Scientist: The target is a Cupin 2 conserved barrel domain-containing protein from the Parcubacteria group.

Target sequence: MKDCVLIRKKEVNNVLALEPMRGKRQLEPFRALFLSKKIPFGIMEDHEVSEAEAEVHKHEADLWIGLEGKAEFIYGGELVEPWIREGTHSNELGGEDIKGGTKVVLKAGDILYIPAGQPHMHTSSKTARMLIIKIPER

Starting minibinder: MKIQELHNLALPGSTLRGVESRGRLSLIEVDIYAGTPLDYIERRFERVFERASGRTATVRILRVEPAPDGFQRVVLLMEEEEQ

Every structure and outcome here reflects how a prediction model sees the interface, and none is a laboratory measurement. What does T36L do in the binder?

Colleague: It makes the design less likely to bind, by the model. Thr36 sits in a binder loop and grazes target Trp83. With the larger, nonpolar leucine, the binder cannot be placed reliably, so there are no new contacts to explain the drop. We keep the starting design.

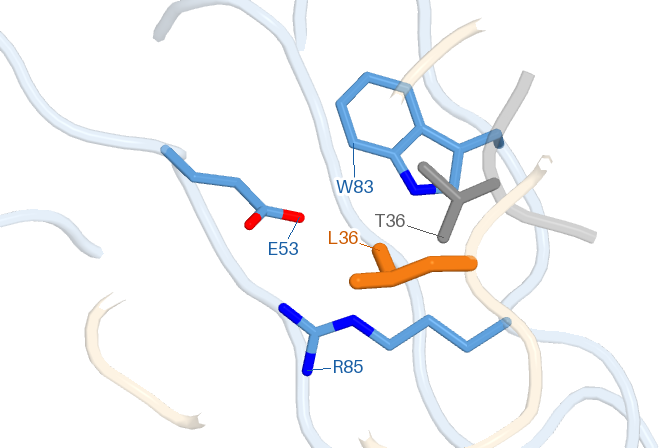
T36L near target Glu53, Trp83 and Arg85, with the old side chain gray, the new one orange and target residues blue. The close-ups each come from a single predicted structure, whose polar contacts are dashed; the discussion ignores those that don't recur across predictions.

Scientist: What about G13D in a loop, with F71M in the fourth strand?

Colleague: The model rates this design more likely to bind. Binder Gly13 has no steady partner, whereas Asp13 forms a salt bridge with target Arg85, despite lying near the like charges of target Glu53 and Glu55. Neither Phe71 nor Met71 makes a lasting contact. The bridge may help, but the substitutions come together, so neither gets sole credit. Both carry forward.

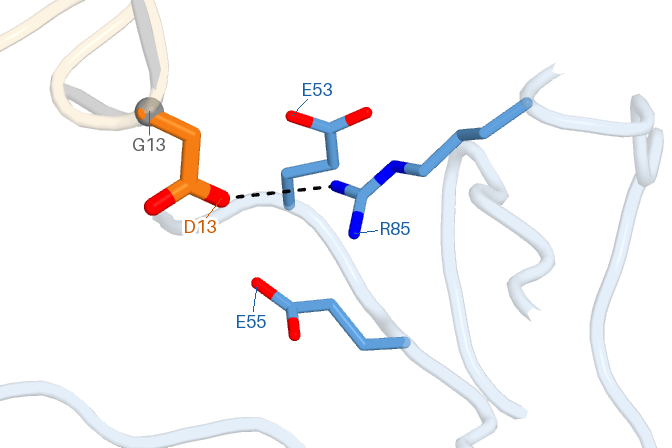
G13D with target Glu53, Glu55 and Arg85.

Scientist: And adding T15E in the first strand and R51K in the second helix?

Colleague: Binding becomes more likely, by the model. Unlike the threonine, binder Glu15 reaches target Arg31 and pairs with its positive charge. Binder Lys51 keeps the arginine's salt bridge to target Glu51, and binder Tyr40 gains a hydrogen bond to target Glu53. The added charge pair is a plausible cause, though it is not isolated. Both substitutions stay.

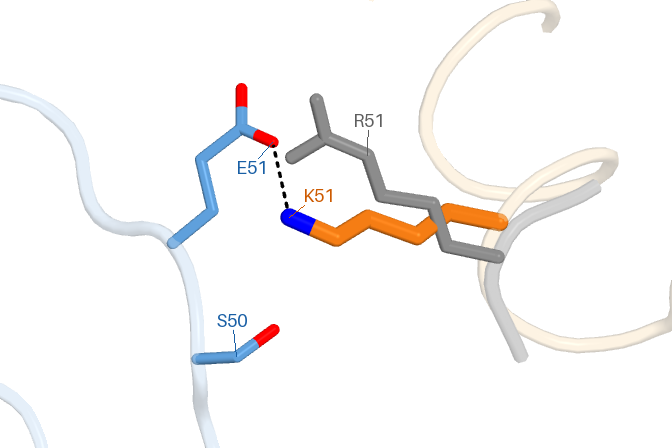
R51K beside target Ser50 and Glu51.

Scientist: How does the loop substitution T56R fare?

Colleague: It is predicted to be more likely to bind than the best design so far. Neither threonine nor arginine at binder position 56 touches the target consistently, so the contacts don't explain the gain. Arg56 is kept.

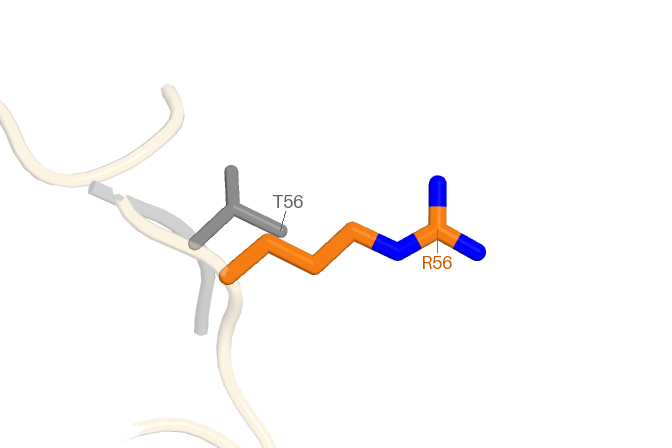
T56R, with no target residue close enough to draw.

Scientist: Suppose A34L and T36F go into the same loop.

Colleague: That design is much less likely to bind, according to the model. Beforehand, binder Ala34 makes a backbone-to-backbone hydrogen bond with target Glu86, and binder Thr36 rests against target Trp83. Afterward, no dependable pose emerges. Together with T36L, this suggests the loop has little room for large hydrophobic side chains, although Leu34's share is unknown. Both are dropped.

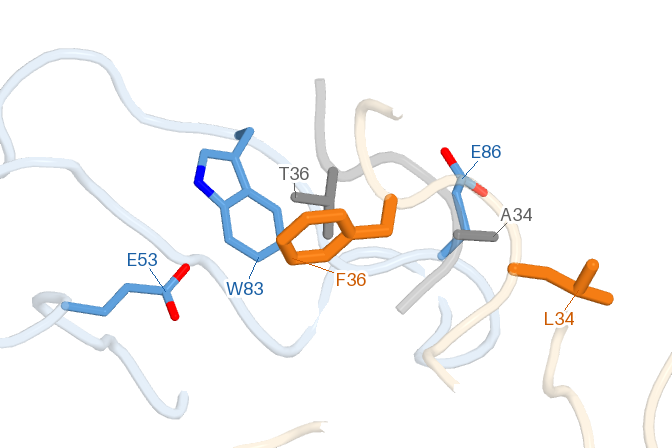
A34L and T36F with target Glu53, Trp83 and Glu86.

Scientist: What happens with K51R, plus G70D in a loop?

Colleague: The modelled chance of binding falls. Binder Arg51 still forms a salt bridge with target Glu51 but lacks the lysine's packing against it. Binder Asp70 presses against target Gly87, which the glycine only brushes. Either the lost packing or the added acid could be responsible, and neither substitution is retained.

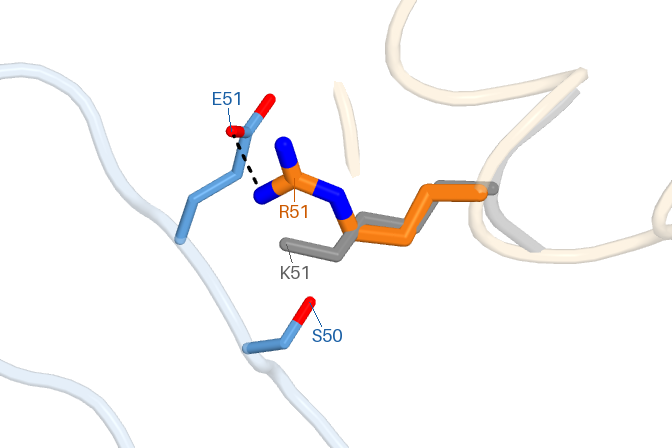
K51R beside target Ser50 and Glu51.

Scientist: How about L11F in a loop and Y33R in the second strand?

Colleague: By the model, this design is far less likely to bind. Binder position 11 skims target Glu53 either way. Binder Tyr33 lies against target Arg85 and Thr88, while Arg33 loses the threonine contact and sets one positive charge beside another, which is probably unfavorable. The first helix changes too: binder Glu5 and Asn8 gain polar contacts with target Arg22, but Asn8 loses its packing on target Gly23 and its backbone bond to target Lys24. The best design so far stands.

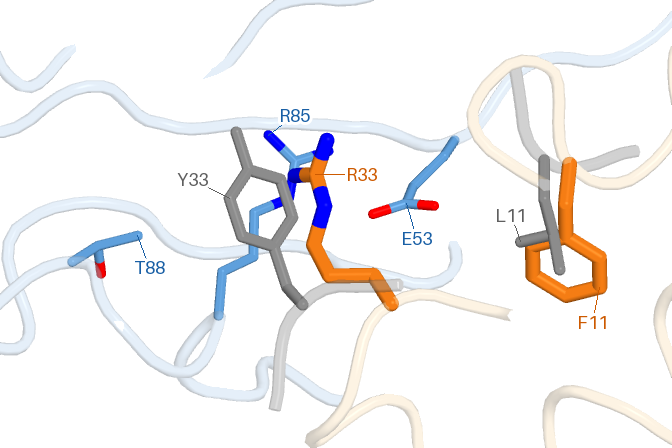
Y33R and L11F with target Glu53, Arg85 and Thr88.

Scientist: And M1D at the binder's N-terminus, with R47Y in the second helix?

Colleague: The pair makes binding much less likely in the prediction. Binder Met1 has only a glancing contact with target Arg22, while binder Arg47 forms a salt bridge with target Glu51. Tyrosine cannot supply that positive charge, which may be the cost, but the new pose is too uncertain to tell. Neither goes forward.

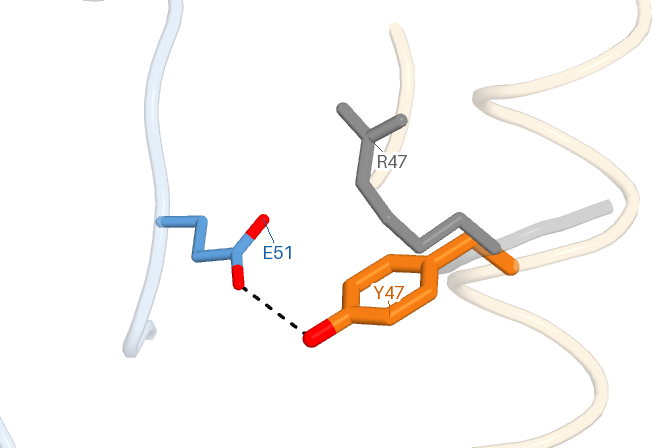
R47Y beside target Glu51.

Scientist: What do N8Q in the first helix and E15T do?

Colleague: They leave the design less likely to bind, by the model. Binder Asn8 sits against target Gly23 and bonds backbone to backbone with target Lys24. The longer glutamine instead leans on target Arg22 and hydrogen-bonds to the Gly23 backbone. Binder Thr15 gives up the salt bridge to target Arg31, and binder Tyr40 loses its contacts with target Glu53. Either substitution could account for the decline, and both are discarded.

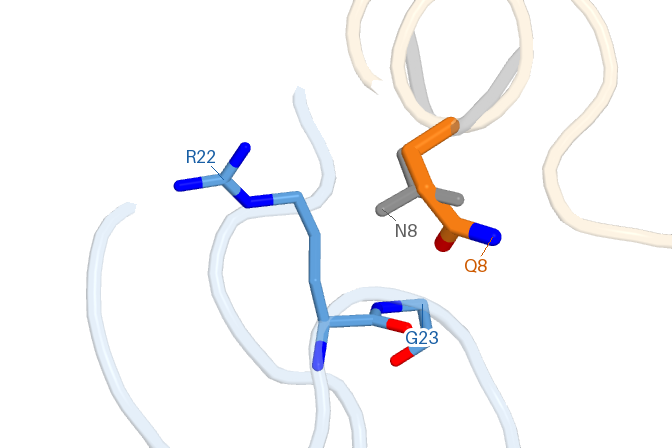
N8Q with target Arg22 and Gly23, the old binder laid onto the new pose.

Scientist: What about E5D in the first helix and R44M in the second?

Colleague: The predicted likelihood of binding drops sharply. Binder Glu5 lies against target Arg22, a contact the shorter aspartate does not hold. Binder Arg44 grips target Glu51 through a salt bridge and a hydrogen bond to its backbone, whereas Met44 only packs there, joined by binder Val48. Binder Asp13 also loses its bridge to target Arg85, along with its acidic neighbors. Nonpolar contact seems a poor replacement for charge pairing, though Asp5 may contribute. We keep Glu5 and Arg44.

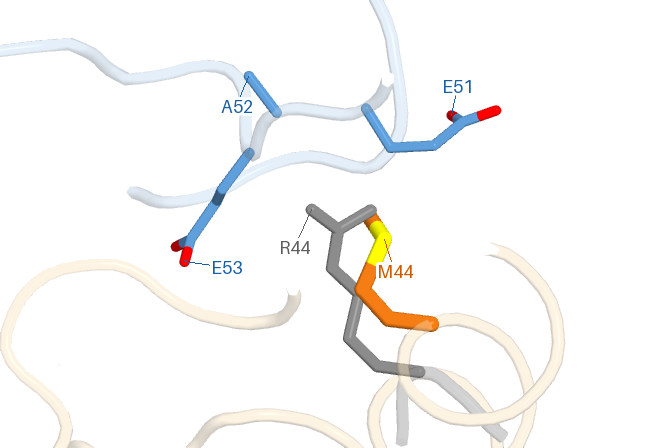
R44M with target Glu51, Ala52 and Glu53.

Scientist: How does L11Y with Y33E turn out?

Colleague: It is far less likely to bind, in the model's view. Binder Leu11 only brushes target Glu53, and binder Tyr33 covers target Arg85 and Thr88. Glutamate might seem a natural partner for that arginine, yet the model finds no convincing placement. Designs with either charge at position 33 fare badly, which hints that the aromatic ring matters, but both also alter position 11. This pair is set aside.

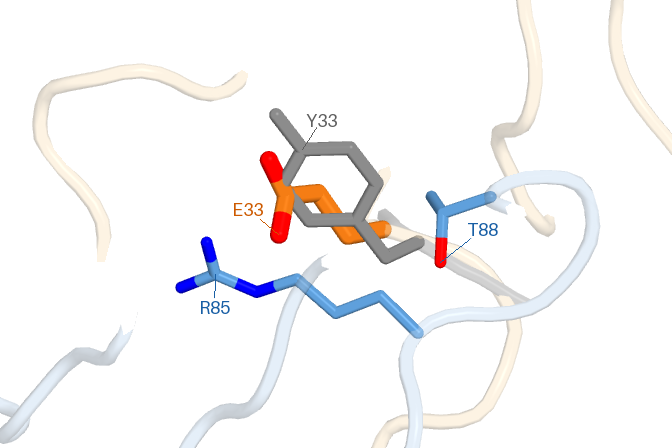
Y33E with target Arg85 and Thr88.

Scientist: And S14G alone, in the loop before the first strand?

Colleague: This design is more likely to bind, by the model, and becomes the best design so far. Binder Ser14 has no regular contact, and Gly14 just grazes target Arg31. Glycine may let the loop adopt a more suitable shape, though the contacts say little. Binder Asp13 loses its salt bridge to target Arg85, so that bridge appears dispensable here.

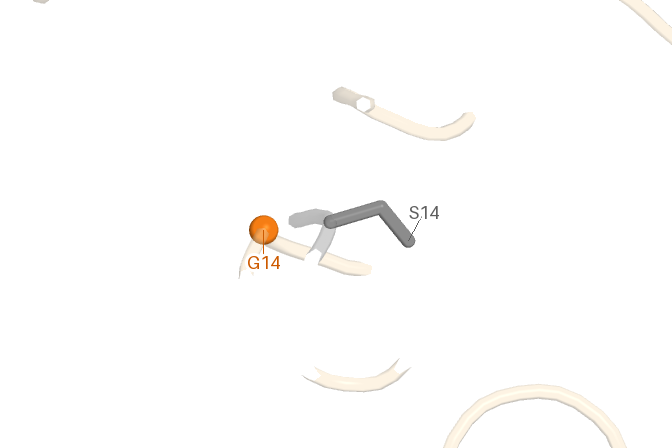
S14G, with no target residue near enough to show.

Scientist: What comes of R22D and V59F, in the binder's first and third strands?

Colleague: The model finds binding about as likely as before. Neither position engages the target steadily with its old or new side chain, which fits that result, although binder Lys51 loses its packing against target Glu51. The substitutions are not adopted.

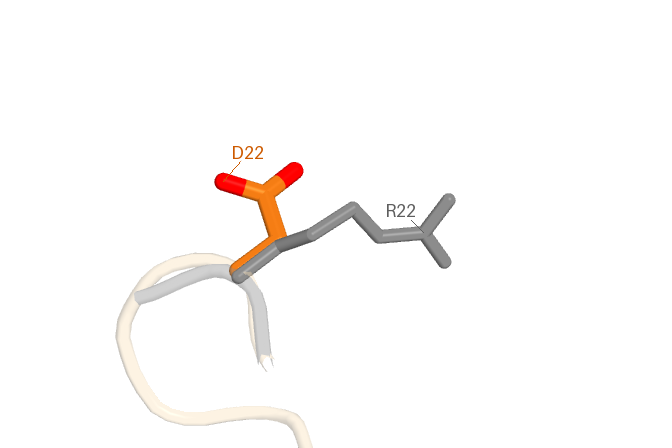
The binder's R22D, with no target residue within drawing range.

Scientist: What does A52W do in the binder's second helix?

Colleague: Binding is predicted to be much less likely. The backbone of binder Ala52 hydrogen-bonds to target Arg22. Tryptophan packs against that arginine but loses the bond, and binder Lys51 stops packing against target Glu51. The return of binder Asp13's bridge to target Arg85 does not compensate. The bulky ring probably obstructs a close backbone approach, and Ala52 stays.

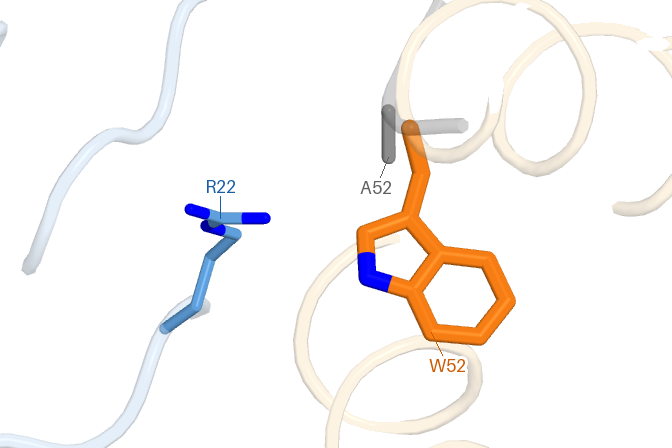
A52W beside target Arg22.

Scientist: And K51Q together with A52M?

Colleague: That design comes out less likely to bind in the model. Binder Lys51 hydrogen-bonds to target Ser50 and both packs and pairs charges with target Glu51, while neutral glutamine offers just a hydrogen bond to Glu51. Binder Met52 only grazes target Arg22, without the backbone bond. This fits a preference for a positive charge followed by a small residue, though the effects are not separated. Neither is kept.

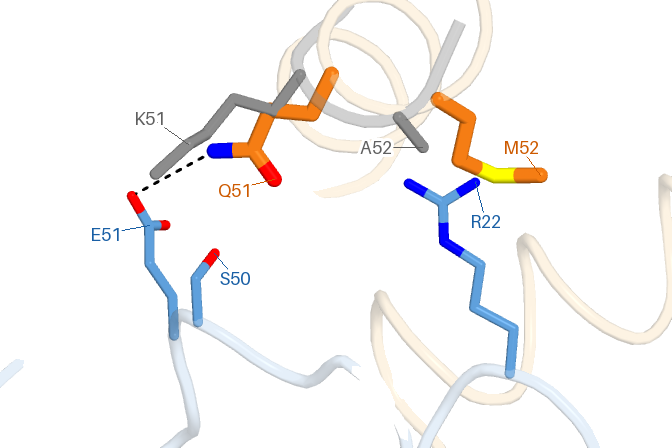
K51Q and A52M with target Arg22, Ser50 and Glu51.

Scientist: What about L11F by itself?

Colleague: By the model, it is about as likely to bind as the best design so far. Binder Phe11 makes fuller contact with target Glu53 than leucine does, and binder Asp13 is no longer close to that acid. However, binder Arg44 trades its polar bonds with target Glu51 for packing against Glu53, so gains and losses may cancel. This points to Y33R as the main problem in the earlier pairing, although that design lacks Gly14. Leu11 remains.

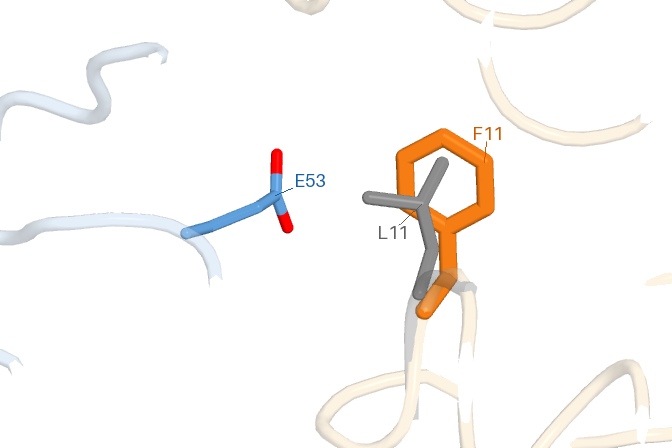
L11F beside target Glu53.

Scientist: Which design is best overall?

Colleague: The one carrying G13D, S14G, T15E, R51K, T56R and F71M. The model rates it far more likely to bind than the start and is confident in its interface.

Its sequence is: MKIQELHNLALPDGELRGVESRGRLSLIEVDIYAGTPLDYIERRFERVFEKASGRRATVRILRVEPAPDGMQRVVLLMEEEEQ

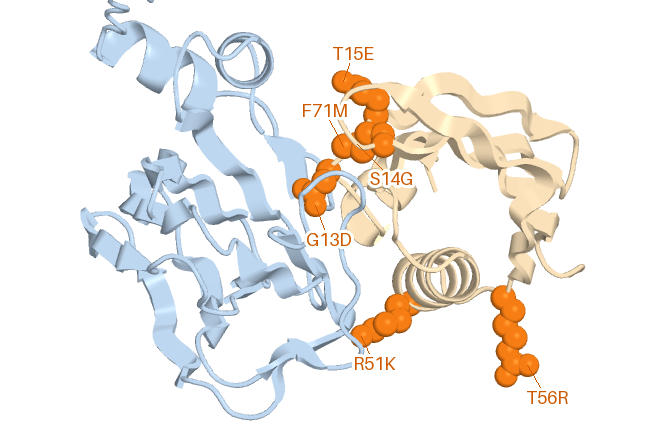
The whole final complex, with the target pale blue, the binder pale orange and side chains that differ from the start as orange spheres.

Scientist: So what does this target want from a binder?

Colleague: The predictions favor a positively charged helix face, with binder Arg44, Arg47 and Lys51 around target Glu51, and binder Arg43 paired with target Glu96. Small Ala52 lets the binder's backbone bond to target Arg22. Binder Gln4, Glu5, Asn8, Leu9 and Pro12 cover the target stretch from Met21 to Lys24, with Glu5 supplying a salt bridge and Asn8 a backbone hydrogen bond. Nearby, the model favors binder Gly14 and an acidic Glu15 facing target Arg31.

Aromatic packing also carries the predicted interface: binder Tyr33 lies on target Arg85, and binder Tyr40 on target Trp83. In the loop between them, compact Thr36 and Pro37 meet that tryptophan, and Ala34 bonds to the backbone of target Glu86.

Although several of these lessons rest on paired substitutions, the predictions argue against bulk at binder positions 34, 36 and 52, either charge at 33, and neutral replacements at 44, 47 and 51.